Scientist: The target is a putative DNA polymerase III chi subunit from Alphaproteobacteria.

Target sequence: MAEVAFYHLIAWPLERALPKLLERTVESGKRAVVIAGSDARVESLDMVLWTYEADSWLPHGTSRMGHPANQPVWLTMQDENPNGAQFLFLTEGMTSDRLAEYERCFDLFDGNDPQAVQAARERWTACKAAGHDLAYWRQTDQGRWERQA

Starting nanobody, numbered sequentially along the chain: DVQLVESGGGLVQPGGSLRLSCAASGFTSSLAVMGWFRQAPGKEREFIGAIILDTGSTYYAVSEKGRFTISRDNSKNTLYLQMNSLRPEDTAVYYCAARANRGSGLTKAKYYDYWGQGTLVTVSS

In silico complex, binder last:
């Protein structure tokens, strides 16, 4: 059994929301794995973390480094946990067979894409059938998160 | 300790091209990023672009996209900046910079630990 939160992105795209959620994760003393769907997406999100805010400090690494080491944030396309993460972030429809290994799992999906929303409903149903503890958060126009379920 | 030495600057006509080199020496295996900045007279140091050394990914300032290309040699000890379609506004001292940290703030000079002494590029007829 895992705690799985579905995050319905509306006002902000993944590239804007994800770094802020990762900042909160690291500030709370937790580590994260972020699973993306391709090498190109891992590279894109890595560059986002390098550039999203000029004065921010968010240590991170990618699966291409070959050193998972002590990176508090690890970006990968594999279902792996090489940095001892407590929190799992699933982007753009990605899934994991390891949900129960994490304290919290985050399913981030594009709320402005009807196909992504429908796919997220299917993942919700599968997670509920598997006995996971679910939460559903919807983003306001101001970027705040409001629990809907 | 890391040392960076730029070369390849000089006088070039508008519309011309120039390739700058940055030779890195010392404990270069610790580096995470290498990049290029420039400083025109009376202006602040401006980010041009950078390469993330372990992935090979490059990132460029929006204003320079398409004219400038960053590359490196197979030894990973020399960084290049290929500059095409040069304009008088590109006249500046060009600096190679490097950092060991993998934080954020890729475009901010304050996060770069190592700097060369610069090479002057003058674009004039």
């Amino acid at each position: 059994m895992a705690e799985v939160a579905f995050y319905h992105l509306i006002a902000w795209p993944l590239e804007r929301a994800l770094p802020k959620l990762l900042e909160r994760t690291v500030e709370s003393g937790k580590r994260a794995v972020v699973i993306a769907g391709s090498d190109a997406r891992v590279e894109s999100l890595d560059m986002v973390l390098w550039t999203y805010e000029a004065d921010s400090w968010l240590p991170h690494g990618t699966s291409r480094m070959g050193h998972p080491a002590n990176q508090p944030v690890w970006l990968t396309m594999q279902d792996e946990n090489p940095n001892g993460a407590q929190f799992l972030f699933l982007t753009e429809g990605m899934t994991s067979d390891r949900l129960a290994e994490y304290e919290r799992c985050f399913d981030l999906f594009d709320g402005n894409d009807p196909q992504a929303v429908q796919a997220a409903r299917e993942r919700w149903t599968a997670c509920k059938a598997a006995g996971h503890d679910l939460a559903y958060w919807r983003q306001t126009d101001q970027g705040r998160w409001e629990r809907q379920a | 300790d890391v040392q960076l030495v730029e070369s390849g600057g000089g006088l070039v006509q508008p519309g011309g091209s120039l390739r700058l080199s940055c030779a890195a020496s010392g404990f270069t295996s610790s580096l995470a990023v290498m990049g290029w900045f420039r400083q025109a007279p009376g202006k602040e140091r401006e980010f041009i672009g950078a390469i993330i050394l372990d992935t090979g990914s490059t990132y460029y300032a929006v204003s320079e996209k398409g004219r400038f290309t960053i590359s490196r040699d197979n030894s990973k000890n020399t960084l290049y900046l290929q500059m095409n379609s040069l304009r008088p506004e590109d006249t500046a001292v060009y600096y190679c910079a490097a950092r060991a940290n993998r934080g954020s703030g890729l475009t901010k000079a304050k996060y770069y630990d190592y700097w060369g002494q610069g090479t002057l590029v003058t674009v004039s007829s």

Colleague: Every structure and every effect on binding here comes from computation, with no experimental measurement behind it.

Scientist: What does S57Y, in the binder's CDR2, do?

Colleague: Predicted affinity decreases relative to the starting design. Ser57 only grazes the target's Glu43 and Met47, and the tyrosine variant cannot be placed reliably. There may be too little room for a ring at this edge of the interface.

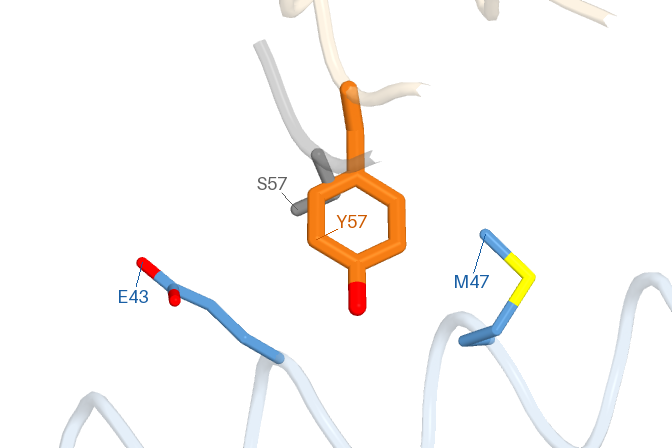
S57Y near target Glu43 and Met47, with the old side chain gray, the new one orange and target residues blue. Only one of the repeated predictions is pictured each time, with dashes for its possible hydrogen bonds; the text goes by what most predictions agree on, which may be fewer bonds.

Scientist: How about V33M, in CDR1?

Colleague: That swap is disfavored by the calculation. Val33 rests against the target's Trp50, and there is no dependable model with methionine. Both side chains are hydrophobic, so the extra length is a plausible cause.

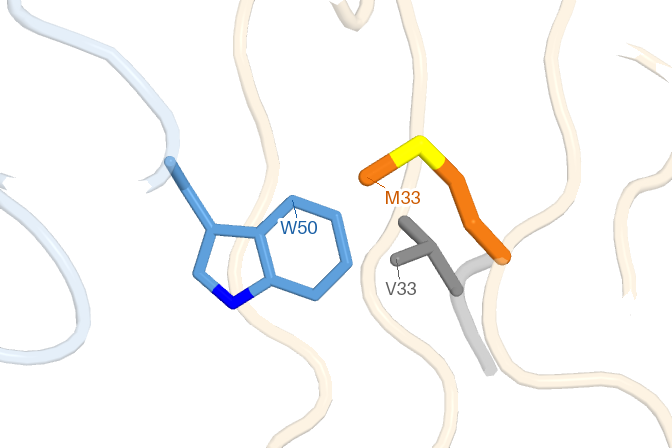
V33M beside target Trp50.

Scientist: What happens with K110N, in CDR3?

Colleague: The variant is predicted to bind more weakly. Lys110 forms a salt bridge with the target's Asp55. The new arrangement is uncertain, but a neutral asparagine cannot supply that charge pairing, which may explain the loss.

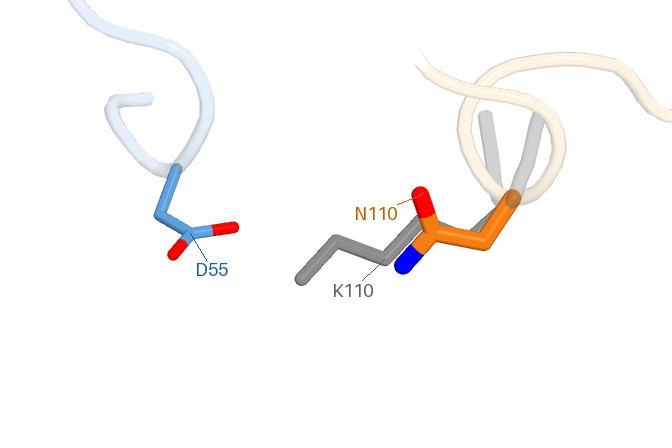
K110N laid onto the earlier design's pose, with target Asp55.

Scientist: And D54S, in CDR2?

Colleague: The calculation disfavors it. The binder's Asp54 lies against the target's Met65. Serine is shorter and uncharged, but without a trustworthy structure I cannot say which difference matters.

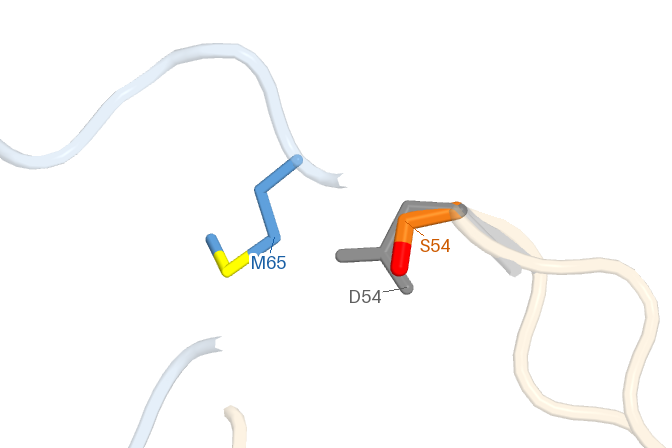
D54S laid onto the earlier design's pose, with target Met65.

Scientist: What about D54V at the same position?

Colleague: Predicted affinity decreases here too. Valine might seem a natural neighbor for the target's nonpolar Met65, yet the variant has no convincing placement. Aspartate may contribute something beyond that contact.

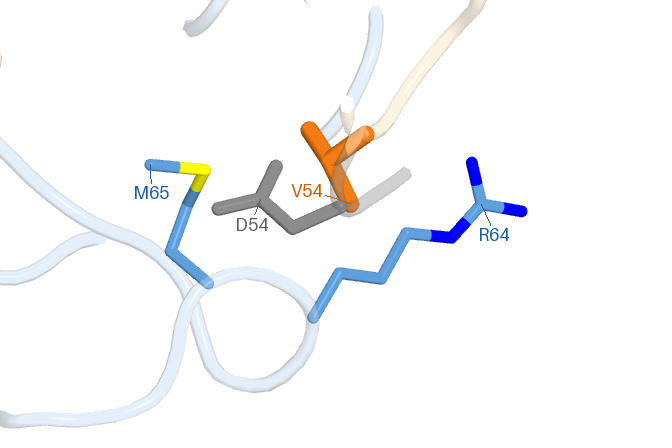
D54V with target Arg64 and Met65.

Scientist: How does R102V, in CDR3, fare?

Colleague: It is predicted to bind more weakly. Arg102 makes a salt bridge with the target's Asp46, leans on Trp50 and Met65, and hydrogen-bonds with His60. The valine variant's contacts are unclear, but a short, neutral branch probably cannot replace arginine's combination of reach and charge.

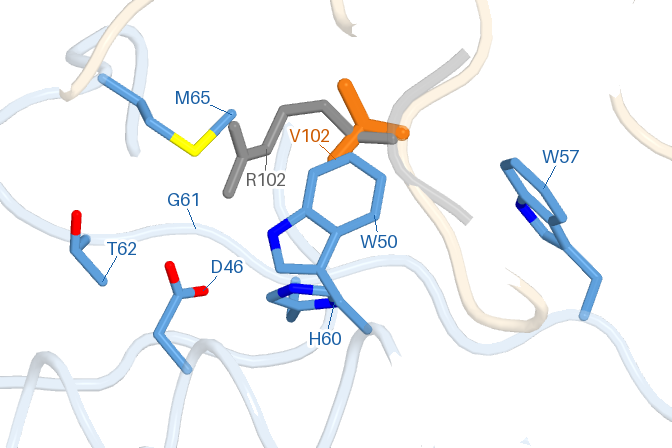
R102V among target residues including Asp46, Trp50, His60 and Met65.

Scientist: What does T55D do in CDR2?

Colleague: It is disfavored by the calculation. The binder's Thr55 touches the target's Arg64, so an aspartate could in principle form a salt bridge. No reliable model supports one, however, and the old contact does not explain the loss.

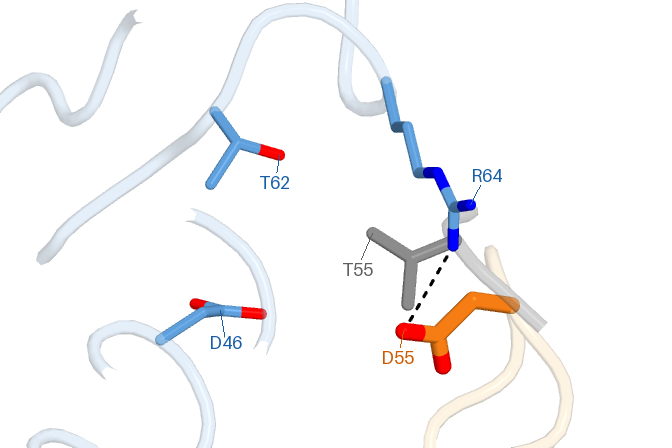
T55D with target Asp46, Thr62 and Arg64.

Scientist: And L106Y, in CDR3?

Colleague: Predicted affinity decreases, so the starting design remains the running best. Leu106 sits against the target's Trp50 and Thr51, both in a helix, and shares a main-chain hydrogen bond with Trp50. Tyrosine's position is uncertain, though its bulk could disturb that close approach of the backbones.

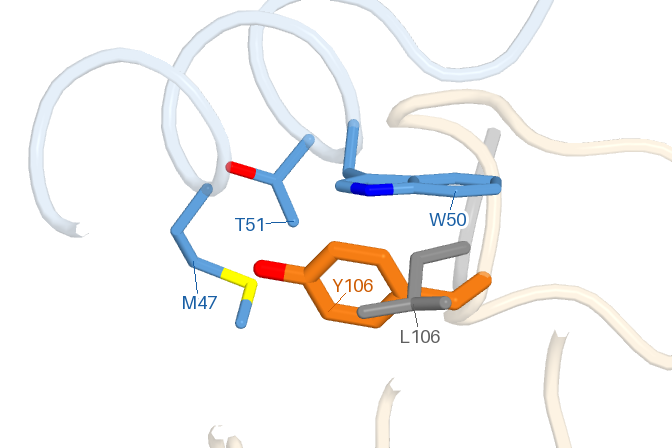
L106Y laid onto the earlier design's pose, with target Met47, Trp50 and Thr51.

Scientist: What comes of V33A, in CDR1?

Colleague: The variant is predicted to bind far more tightly and becomes the running best. Alanine touches the target's Trp50 just as valine does, so the contacts alone do not explain the gain. Since methionine here is disfavored, I infer that space is tight and a small side chain lets the binder settle around the tryptophan.

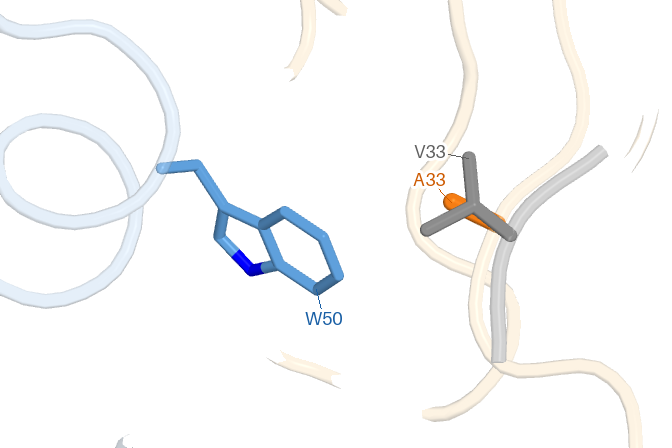
V33A beside target Trp50.

Scientist: With V33A carried forward, what does Y111I in CDR3 do?

Colleague: Predicted affinity decreases sharply. Tyr111 lies against Trp57 in a target loop, and the isoleucine variant yields no reliable complex. A flat aromatic ring probably suits that tryptophan better than a branched aliphatic group does.

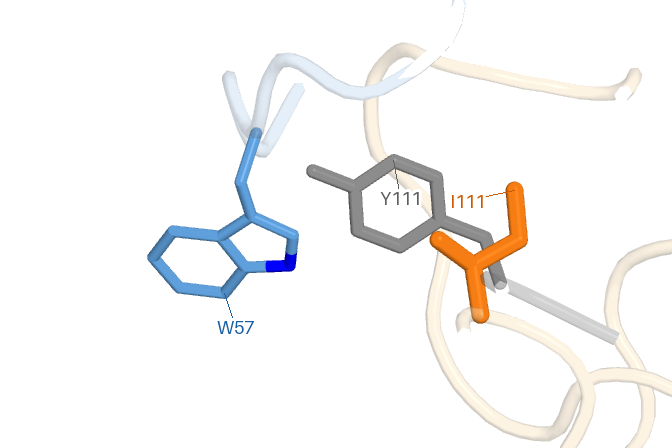
Y111I beside target Trp57.

Scientist: How about R102F?

Colleague: The calculation strongly disfavors it. In the running best, Arg102 pairs with the target's Asp46, contacts Trp50, His60 and Met65, and hydrogen-bonds to the His60 backbone. Phenylalanine cannot be positioned with confidence. It offers plenty of surface but no charge or side-chain hydrogen bond, which suggests that bulk is not enough here.

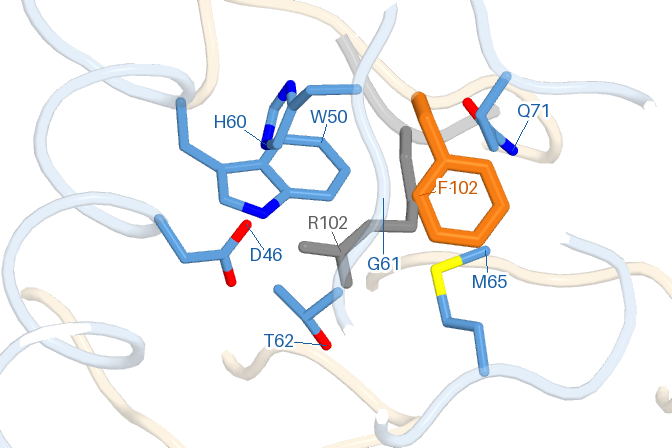
R102F among target residues including Asp46, Trp50, His60 and Met65.

Scientist: What is the effect of Y59L, in CDR2?

Colleague: This variant is predicted to bind more weakly. Tyr59 spans Met47 and Thr51 on the target's helix, whereas leucine keeps only Met47. Elsewhere, the binder's Ala32 gains contact with the target's Trp50, but its Ser104 loses hydrogen bonds to the target backbone at Ser56 and Leu58. The cost may therefore come both from covering less of the helix and from a shift in CDR3.

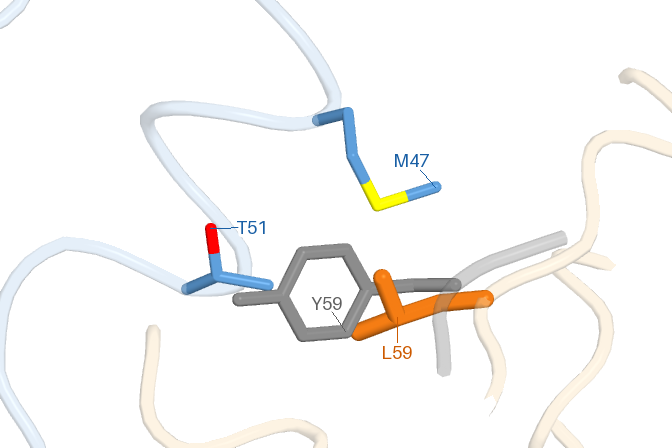
Y59L with target Met47 and Thr51.

Scientist: And R99L, in CDR3?

Colleague: Predicted affinity increases, making V33A/R99L the running best. Arg99 contacts the target's Trp50, while leucine reaches both Trp50 and Trp57. A compact hydrophobic side chain plausibly fits these two rings better than a long charged one. The surroundings adjust as well: the binder's Ser104 gains contact with the target's Leu58, while its Ala33 loses contact with Trp50 and its Asn101 with Trp57.

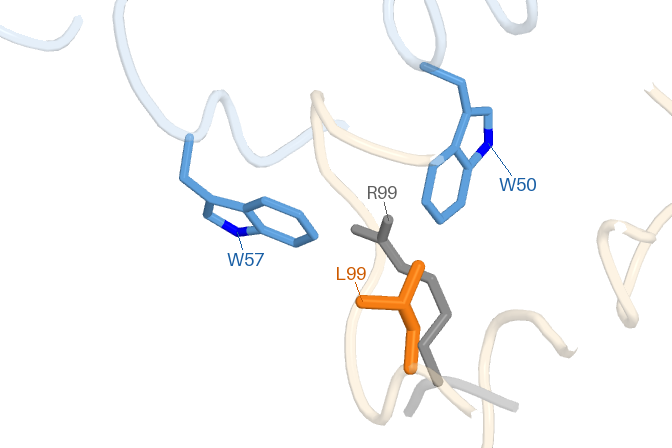
R99L with target Trp50 and Trp57.

Scientist: On top of V33A/R99L, what does R102A do?

Colleague: It is predicted to bind far more weakly. Alanine still touches the target's Trp50, His60 and Met65, but the salt bridge to Asp46 and the hydrogen bond to the His60 backbone are gone. The binder picks up contacts from Ala33 to the target's Trp50 and from Ile52 to Met47, plus a hydrogen bond from its Asp54 backbone to the target's Arg64, and these do not compensate. Taken with the valine and phenylalanine variants, this points to arginine's polar tip as the important part.

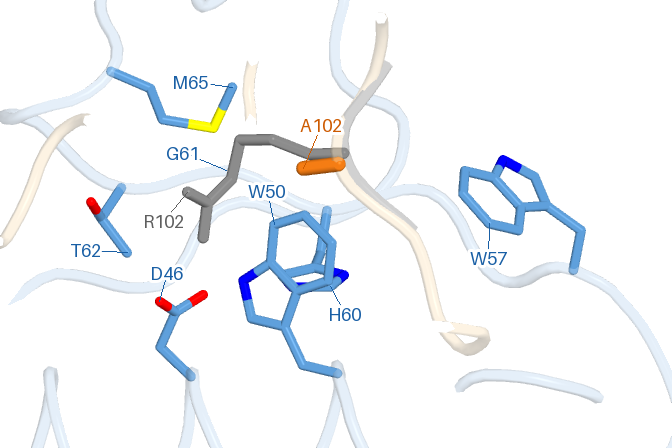
R102A among target residues including Asp46, Trp50, His60 and Met65.

Scientist: What about D54N, in CDR2?

Colleague: There is a large decrease in predicted affinity. In the running best, Asp54 only brushes the target's Met65, and the asparagine variant has no dependable structure, so the contacts leave this unexplained. Serine, valine and asparagine all remove the negative charge, and asparagine does so with little change in shape. The carboxylate may matter, perhaps for the conformation of the loop.

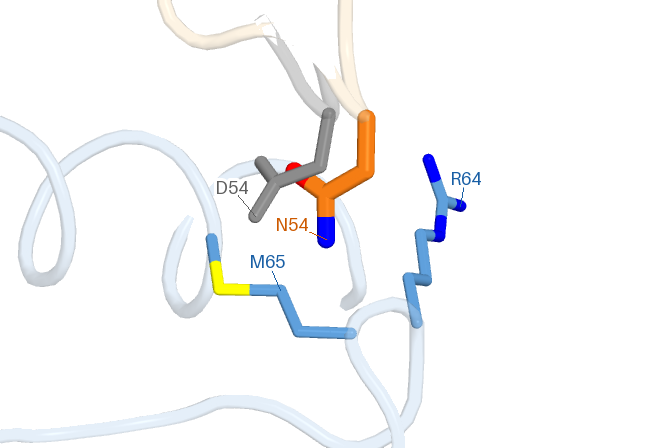
D54N with target Arg64 and Met65.

Scientist: How does S104I, in CDR3, turn out?

Colleague: It is strongly disfavored by the calculation. Ser104 nestles against the target's Tyr52 and Leu58, its hydroxyl hydrogen-bonds to the backbone of Ser56 and Leu58, and its own backbone also bonds to that of Leu58. Isoleucine's placement is unresolved, but its side chain cannot form hydrogen bonds and may crowd the target loop.

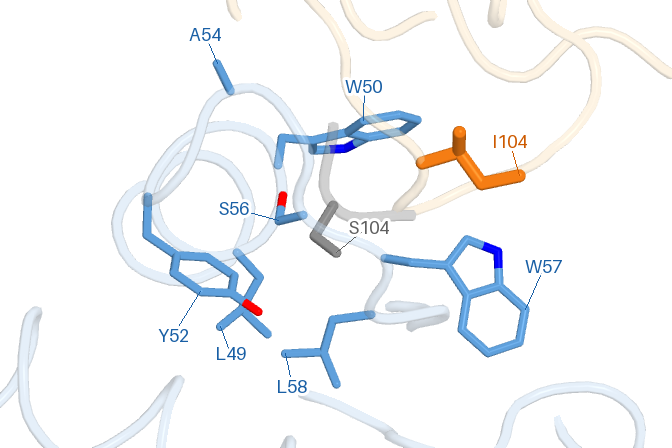
S104I among target residues including Tyr52, Ser56, Trp57 and Leu58.

Scientist: And its neighbor, with G103Y?

Colleague: Predicted affinity decreases steeply. Gly103 skims the target's Leu49, Trp50 and the stretch from Trp57 to His60, while tyrosine presses against Trp57 and Pro59. The binder also gains contacts from Ile52 to the target's Met47 and from Lys108 to Ala54, and a hydrogen bond from Ser104 to the Leu49 backbone. However, Leu99 parts from Trp57, and Ser104 loses its bond to the Ser56 backbone and its main-chain bond with Leu58. Making room for the ring seems to displace interactions worth more than those it adds.

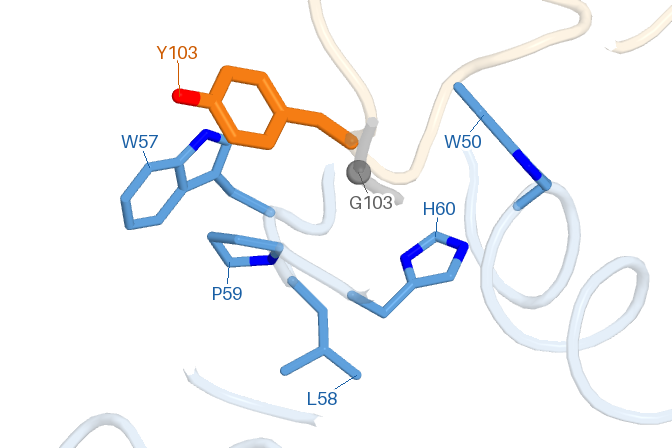
G103Y with target Trp50, Trp57, Leu58, Pro59 and His60.

Scientist: What does S104N do?

Colleague: The variant is predicted to bind more weakly, though the loss is smaller than with isoleucine. Asparagine keeps the contacts with the target's Tyr52 and Leu58, adds Trp57, and still hydrogen-bonds to the backbone of Ser56 and Leu58. The bond between its own main chain and that of Leu58 is lost, as is the contact from the binder's Leu99 to Trp57. A polar side chain appears to do part of serine's job, while the extra size disturbs the fit.

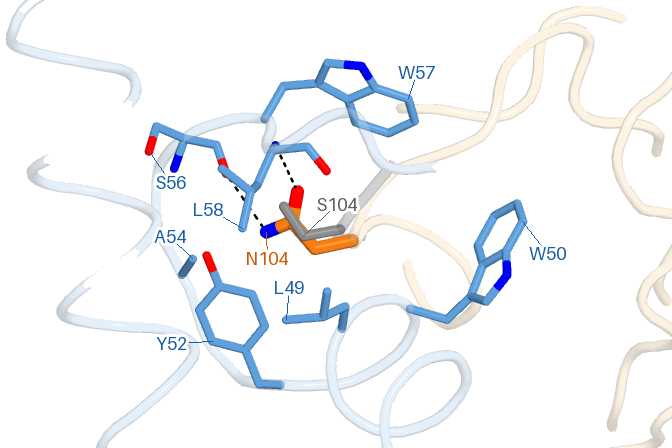
S104N among target residues including Tyr52, Ser56, Trp57 and Leu58.

Scientist: Which design ranks highest overall?

Colleague: V33A/R99L does. It is predicted to bind far more tightly than the starting design, and its interface is modelled with moderate confidence.

Its sequence: DVQLVESGGGLVQPGGSLRLSCAASGFTSSLAAMGWFRQAPGKEREFIGAIILDTGSTYYAVSEKGRFTISRDNSKNTLYLQMNSLRPEDTAVYYCAALANRGSGLTKAKYYDYWGQGTLVTVSS

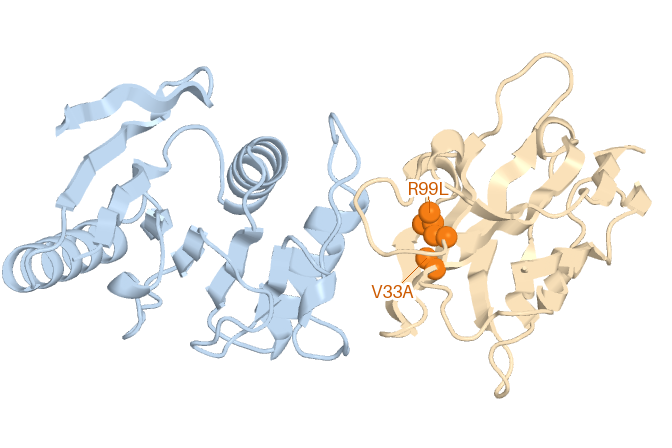
The whole final complex, with the target pale blue, the binder pale orange and the V33A/R99L side chains as orange spheres.

Scientist: So what does this target want from a binder?

Colleague: The predictions favor a close nonpolar fit around the target's Trp50 and Trp57. The binder's Ala32, Ile52, Leu99, Arg102 and Leu106 surround Trp50, while Leu99 and Tyr111 meet Trp57. Among the residues compared, the preferences are a small alanine at 33, leucine at 99 and 106, and aromatic tyrosine at 111. Tyrosine is also preferred at 59, where it covers the target's Met47 and Thr51.

They also favor precise polar contacts from CDR3. Position 102 calls for arginine, which reaches the target's Asp46 and the His60 backbone. Glycine at 103 and a small, polar serine at 104 appear to let the binder lie close to the target backbone at Ser56 and Leu58. The binder's Gly105 and Leu106 add main-chain hydrogen bonds to Trp50, and its Lys108 forms a salt bridge with the target's Glu53, although no swap tests that bridge. At the edges, the calculation prefers keeping the binder's Asp54, Thr55, Ser57 and Lys110, for less certain reasons.

The changes to avoid, by these predictions, are added bulk at binder positions 33, 57, 103, 104 and 106, loss of the ring at 59 or 111, and loss of the charge at 54, 102 or 110. In these variants, extra contacts do not raise predicted affinity when they come at the expense of the polar bonds made by Arg102 and Ser104.